Substitutions in a minibinder against Thermaceae thiosulfate dehydrogenase

The target was thiosulfate dehydrogenase from Thermaceae.

Target sequence: MNRPSTLLLVLITTLVFAQPPAPSISTQAQRGMALVLQQCAACHGARLEGRYGPPLSGPHFLGRWGGRGAEELRRYILTRMPLGRAGSLSQEQTLDLLAYLLQANGVLHAETLNLEALPKLVLPRP

Starting binder sequence: MKKEEYLKFKKEKPEEYKKQKEEFKKLNKLLAKDLDIDYEDLGEYMSDEILVRIYNAIKKELGKPEEVYKKLKTKKQKQEFLRYIIKLLEKIDQ

Computed backbone of the complex, before any changes:
Amino acid sequence: MNRPSTLLLVLITTLVFAQPPAPSISTQAQRGMALVLQQCAACHGARLEGRYGPPLSGPHFLGRWGGRGAEELRRYILTRMPLGRAGSLSQEQTLDLLAYLLQANGVLHAETLNLEALPKLVLPRP
Amino acid sequence: MKKEEYLKFKKEKPEEYKKQKEEFKKLNKLLAKDLDIDYEDLGEYMSDEILVRIYNAIKKELGKPEEVYKKLKTKKQKQEFLRYIIKLLEKIDQ
Repeated sequence: MNRPSTLLLVLITTLVFAQPPAPSISTQAQRGMALVLQQCAACHGARLEGRYGPPLSGPHFLGRWGGRGAEELRRYILTRMPLGRAGSLSQEQTLDLLAYLLQANGVLHAETLNLEALPKLVLPRP
Repeated sequence: MKKEEYLKFKKEKPEEYKKQKEEFKKLNKLLAKDLDIDYEDLGEYMSDEILVRIYNAIKKELGKPEEVYKKLKTKKQKQEFLRYIIKLLEKIDQ
């Protein structure tokens, strides 16, 4: 008489494991998010929505950067940002920031981003 | 300028509001040109509220932004003014 209870426990366990996995953020992108909040959010917004500077996610951002390579975006951030102190970010900081921005725009999910991968990554058009 | 003050100003002085908004847009375009900054990165996406609140913060501390800018002679002085604007933006949310 206890066999139906065992089958119910198995079904509950299966349903839990069958749920779509939640998006995860890489350790690299977690560092990138922290850097964005510290270095970028005053001008670009804490949610990347834009303020003094443009949005860093969504249709406006992808309208500017869509169809362009992630390496081009990396060089722009590295050399032109932040305004007022352009060139103050290290190459590693810039890569961490880029990983977060790409994740925020649905380009990466949990992948670690390195310089070798950048030529293969093209931002989606809006 | 606080948000409550901005809303009152916009309602009570719509012509001044419009003039300040247009003057600060012009200033941002000139500042971007003088500093070799893409205008998309400087001011193009700035809301009308932020334009006017920053304009009036500068006016209160230094005088009309367009008159202050006229006195800046070097690229270094204009870069300092940009950094000042960034600090105002950081402070306006606090």

All structures and binding effects described here were predicted by computation, and none was measured.

The first candidate carried Y45D, in binder helix 3, and predicted affinity increased. Tyr45 had lain across target Gly53, Pro54, Pro55 and His60, whereas Asp45 kept only His60, and binder Asn28 gained contact with target Tyr52. The smaller side chain may have let the binder settle differently around Tyr52. This became the best design so far.

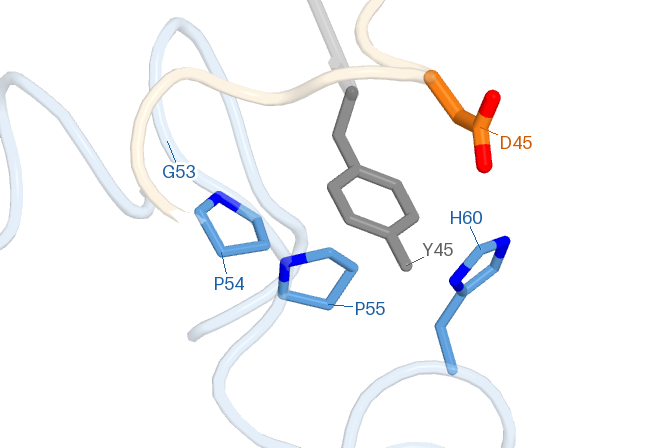
Y45D beside target Gly53, Pro54, Pro55 and His60, with the old side chain gray, the new one orange and target residues blue. These views use one predicted model apiece and draw its polar contacts as dashes; the text goes by what most predictions agree on, which may be fewer bonds.

R83K and L89I, both in helix 5, left the ranking about the same and were not kept. Lys83 stayed against target Gly84 but lacked the arginine's hydrogen bond to its backbone. Ile89 kept target Tyr52, added Ala42 and lost a backbone hydrogen bond to Arg51.

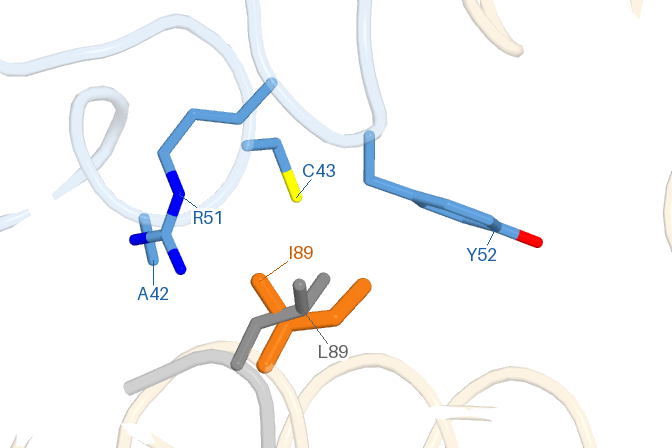
L89I near target Ala42, Cys43, Arg51 and Tyr52.

A candidate combining E40R, I86M and D93Y ranked worse. Binder Glu40 and Asp93 had formed salt bridges with target Arg64 and Arg51, respectively. Both bridges disappeared, and Arg40 put a positive charge beside Arg64. Residue 86 also moved from target Leu83 to Cys43 and Tyr52. Poorer charge pairing was a plausible cause, although no substitution was tested alone.

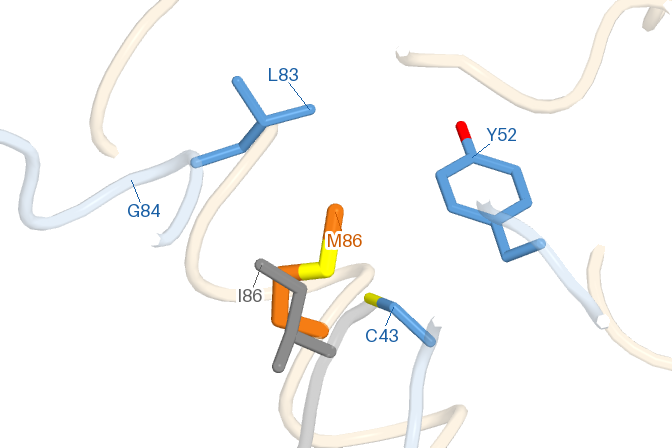
I86M among target Cys43, Tyr52, Leu83 and Gly84.

With F24M, in helix 2, predicted affinity was lower. Both side chains only grazed target Tyr52, so the contacts did not explain the loss.

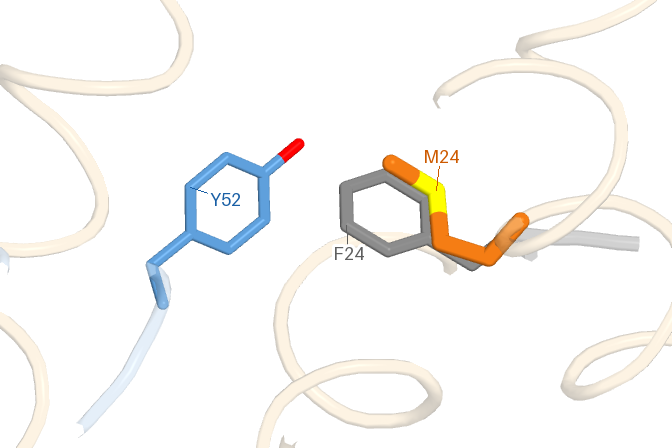
F24M near target Tyr52.

D45Y, K64S and L89I together gave a predicted loss. The restored Tyr45 covered target Gly50, Gly53, Pro54 and Pro55, while binder Asn28 lost its hydrogen bond and packing with target Tyr52, mirroring the first candidate. Ile89 again lacked the backbone bond to target Arg51, and binder loop position 64 made no lasting contact in either form.

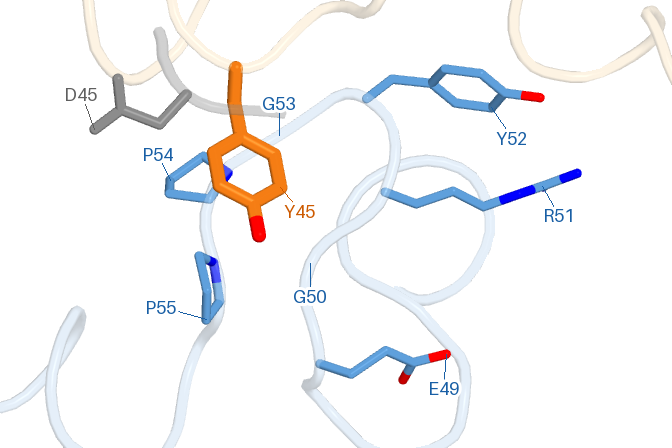
D45Y along the target loop from Glu49 to Pro55.

The candidate with I37L, M46E and R83N ranked higher, and all three substitutions were carried forward. In helix 3, Met46 had rested on target Tyr52, whereas Glu46 lay against Pro55. Binder Leu51 now reached Tyr52, and binder Ser47 hydrogen-bonded to the target Arg51 backbone. Leu37 kept contact with target Leu83, and Asn83 scarcely reached target Gly84. The new fit apparently outweighed the contacts lost, including those of binder Leu42 with Leu83 and binder Asp45 with target His60.

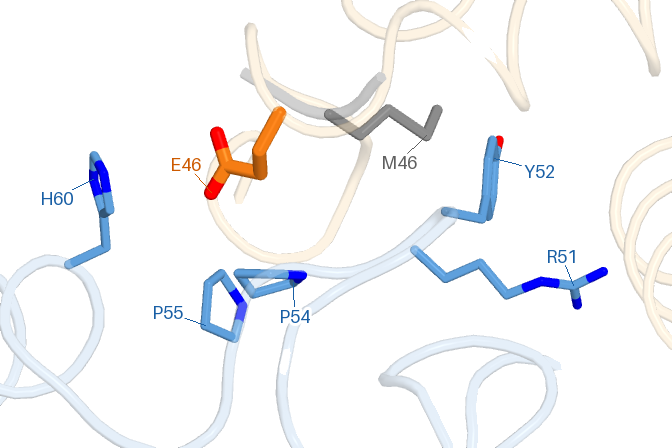
M46E with target Arg51, Tyr52, Pro54, Pro55 and His60.

The reversion N83R left predicted affinity essentially unchanged and was not retained. Arginine recovered its packing and hydrogen bond with target Gly84, which suggested that this contact counted for little by itself.

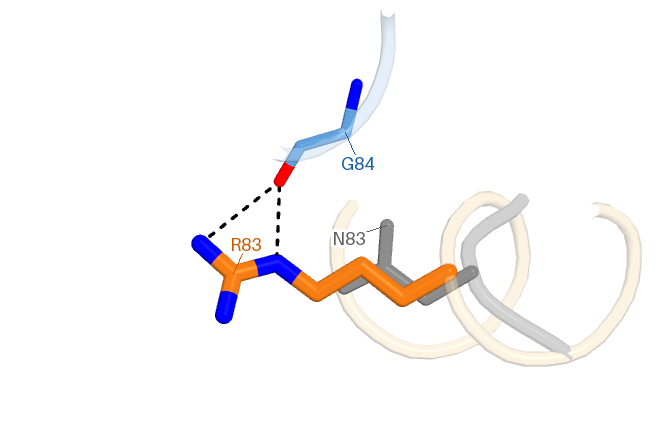
N83R beside target Gly84.

E46M with N83K produced a large predicted loss. Residue 46 moved from target Pro55 to Arg51, and Arg51 lost its contacts with binder Ser47 and Ile50. Lys83 touched target Gly84, and binder Leu42 regained target Leu83. Because position 83 had seemed tolerant, methionine was the likelier cause.

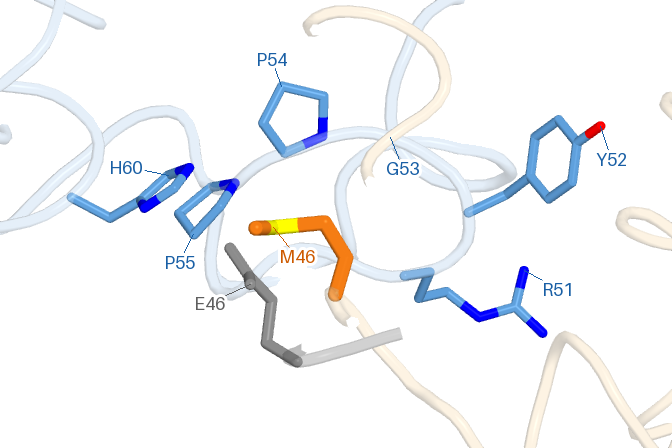
E46M near target Arg51 to Pro55 and His60.

Predicted affinity decreased with S47W and L89I. Trp47 spread over target Gly50, Arg51, Pro54 and Pro55, and bonded to the backbone of Gly50 instead of Arg51. Ile89 added target Ala42 but gave up its bond to Arg51, and binder Ile85 left target Tyr52. Broader coverage of the loop thus brought no net benefit in this pairing.

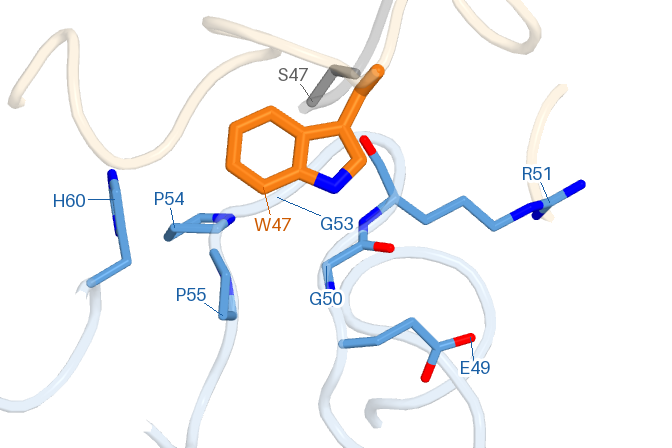
S47W beside target Gly50, Arg51, Pro54, Pro55 and their neighbors.

D41L, in the binder loop before helix 3, ranked far worse. Asp41 had formed a salt bridge with target Arg64, hydrogen-bonded to Tyr76 and packed against Tyr76 and Met81. Leucine, whose side chain can make neither polar interaction, touched only target Tyr52. The bridge from binder Glu40 to Arg64 and the backbone bond from binder Gly43 to Tyr52 also vanished, suggesting that Asp41 anchored the loop.

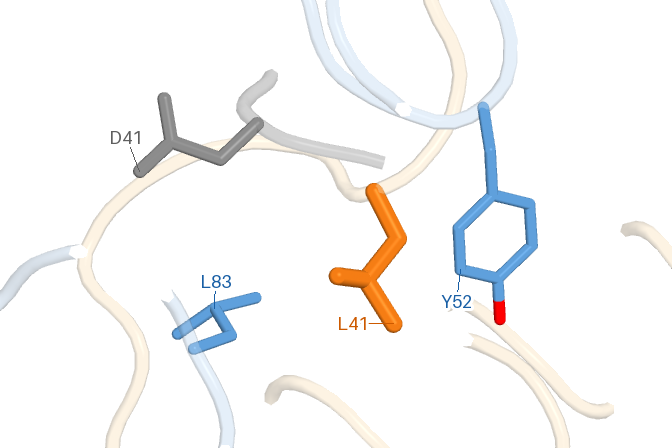
D41L with target Tyr52 and Leu83, the old binder overlaid on the new pose.

G43I, N83I and E90Y together lowered predicted affinity sharply, and no reliable binding pose emerged. Asn83 and Glu90 had only brushed target Gly84 and Ala42, whereas Gly43 had bonded backbone to backbone with target Tyr52. A branched side chain at 43 may have obstructed that close approach, but its effect was not isolated.

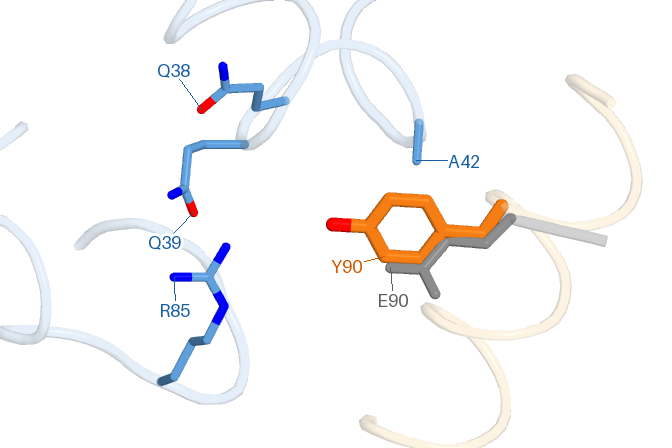
E90Y overlaid on the earlier design's pose, near target Gln38, Gln39, Ala42 and Arg85.

The candidate bearing L31Y and E46F ranked lower. Phe46 extended beyond target Pro55 to Gly53, Pro54 and His60, the patch once covered by binder Tyr45. In helix 2, residue 31 lost its marginal contact with target Tyr52, and Asn28 stopped packing there. An aromatic ring on this patch may again have disturbed the fit around Tyr52.

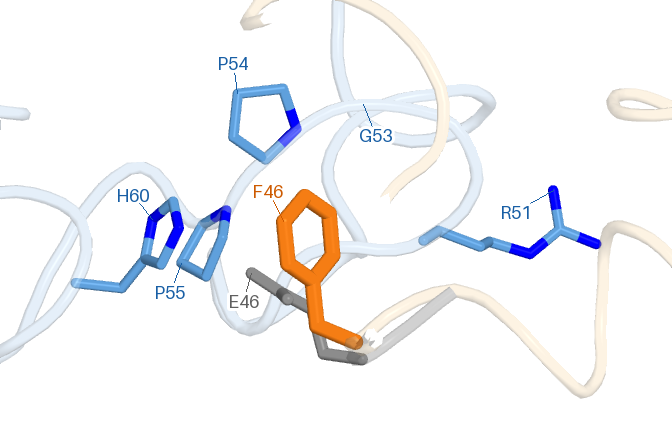
E46F with target Arg51, Gly53, Pro54, Pro55 and His60.

Combining F24Q, D41P and I50R caused a large predicted loss, and the complex could not be modelled with confidence. Phe24 had made little contact, but proline removed the Asp41 carboxylate, and arginine introduced a positive charge where Ile50 had met target Arg51 and Tyr52. Either change could have been damaging.

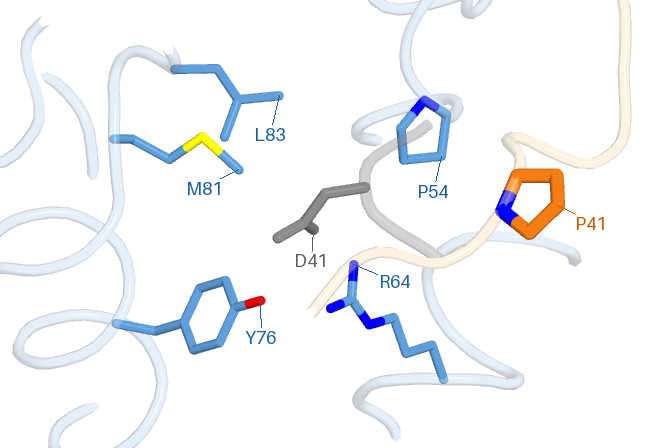
D41P overlaid on the earlier design's pose, near target Pro54, Arg64, Tyr76, Met81 and Leu83.

With N28L alone, predicted affinity was far lower. Asn28 had both hydrogen-bonded to and packed against target Tyr52, whereas leucine made no persistent contact. The pose shifted: binder Leu42 and Gly43 left Tyr52, while binder Leu37, Asp38 and Leu42 gained target Arg80, Tyr76 and Leu83, respectively. The small polar amide probably helped hold the binder in register.

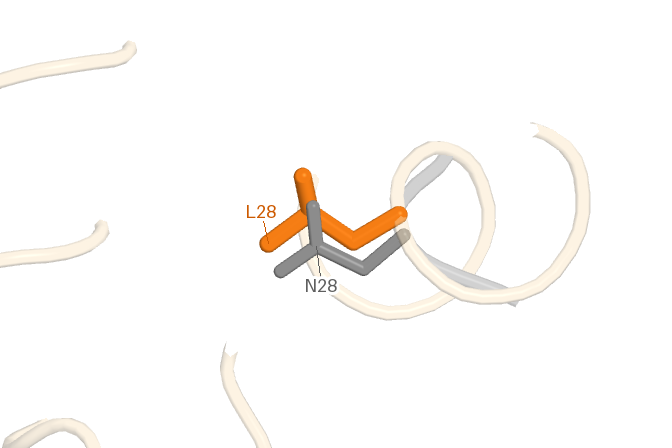
N28L, with the old binder overlaid on the new pose and no target residue near enough to draw.

I50D, in helix 3, ranked far lower. Asp50 gained a salt bridge with target Arg51 but lost the isoleucine's contact with Tyr52, and binder Ser47 no longer bonded to the Arg51 backbone. Nonpolar packing appeared to be worth more here than a charge pair.

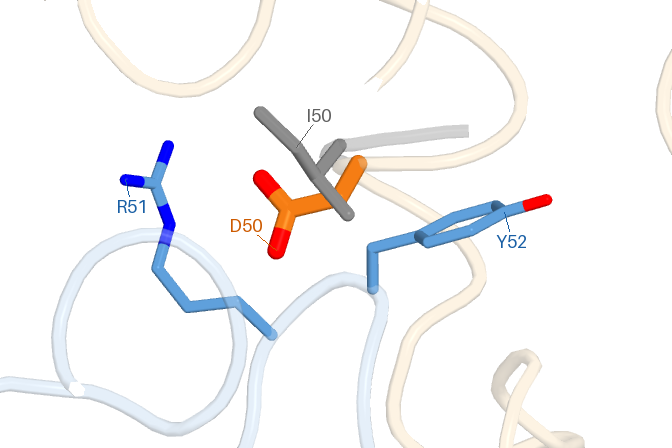
I50D beside target Arg51 and Tyr52.

Predicted affinity decreased greatly with N28Q, L37M and G43A. Gln28 and Ala43 each lost a hydrogen bond to target Tyr52 and only skimmed it. Met37 kept target Leu83, and binder Asp38 gained a hydrogen bond to target Tyr76. The loosened hold on Tyr52 was the likeliest explanation, although the substitutions were not separated.

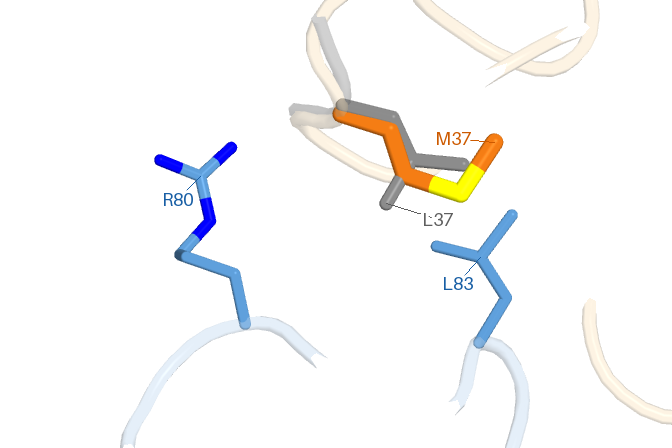
L37M near target Arg80 and Leu83.

L51I with E90L made no appreciable difference to the ranking, and neither was adopted. Ile51 preserved the contact with target Tyr52, and Leu90 sat more closely against target Ala42. New contacts from binder Glu46 to target Gly50 and from binder Ser47 to the Tyr52 backbone brought no evident advantage.

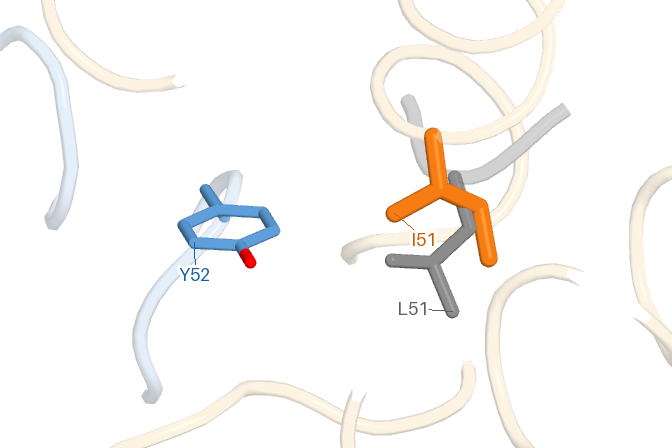
L51I beside target Tyr52.

The paired reversions L37I and N83R gave a predicted gain and were kept. Ile37, in the binder loop, met target Leu83 as leucine had. Arg83 regained its hydrogen bond to target Gly84, and binder Glu46 added target Gly50. Since N83R alone had been neutral, isoleucine probably contributed, by itself or together with arginine, though the contacts did not show why.

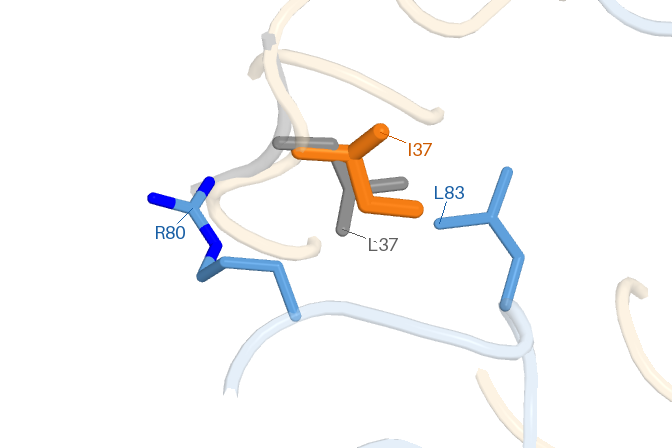
L37I near target Arg80 and Leu83.

This last candidate was the best overall and ranked far better than the start, with a confidently predicted interface. It differed from the starting binder only by Y45D and M46E.

Final binder sequence: MKKEEYLKFKKEKPEEYKKQKEEFKKLNKLLAKDLDIDYEDLGEDESDEILVRIYNAIKKELGKPEEVYKKLKTKKQKQEFLRYIIKLLEKIDQ

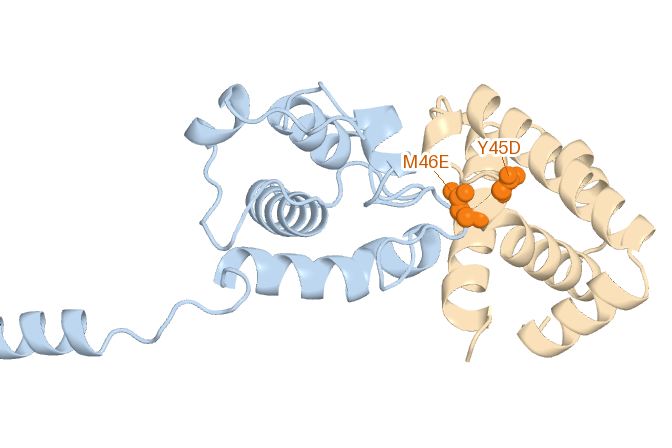
The final complex, with the target pale blue, the binder pale orange and side chains that differ from the start as orange spheres.

Overall, the predictions favored a binder that surrounded target Tyr52, using asparagine at 28 and glycine at 43 for hydrogen bonds and nonpolar side chains at 42, 50, 51, 85 and 89 for packing. Acidic binder residues at 38, 40 and especially 41 paired with target Arg64, while binder Ser47 and Asp93 held target Arg51. Binder Ile37, Leu82 and Ile86 covered target Leu83. Aspartate was preferred to tyrosine at 45, and glutamate to methionine at 46, although neither formed a salt bridge. The predictions disfavored leucine at 28 or 41, aspartate at 50 and methionine at 24. On the weaker evidence of combined substitutions, they also argued against aromatic rings at 46 or 47, a positive charge at 40 and anything larger than glycine at 43.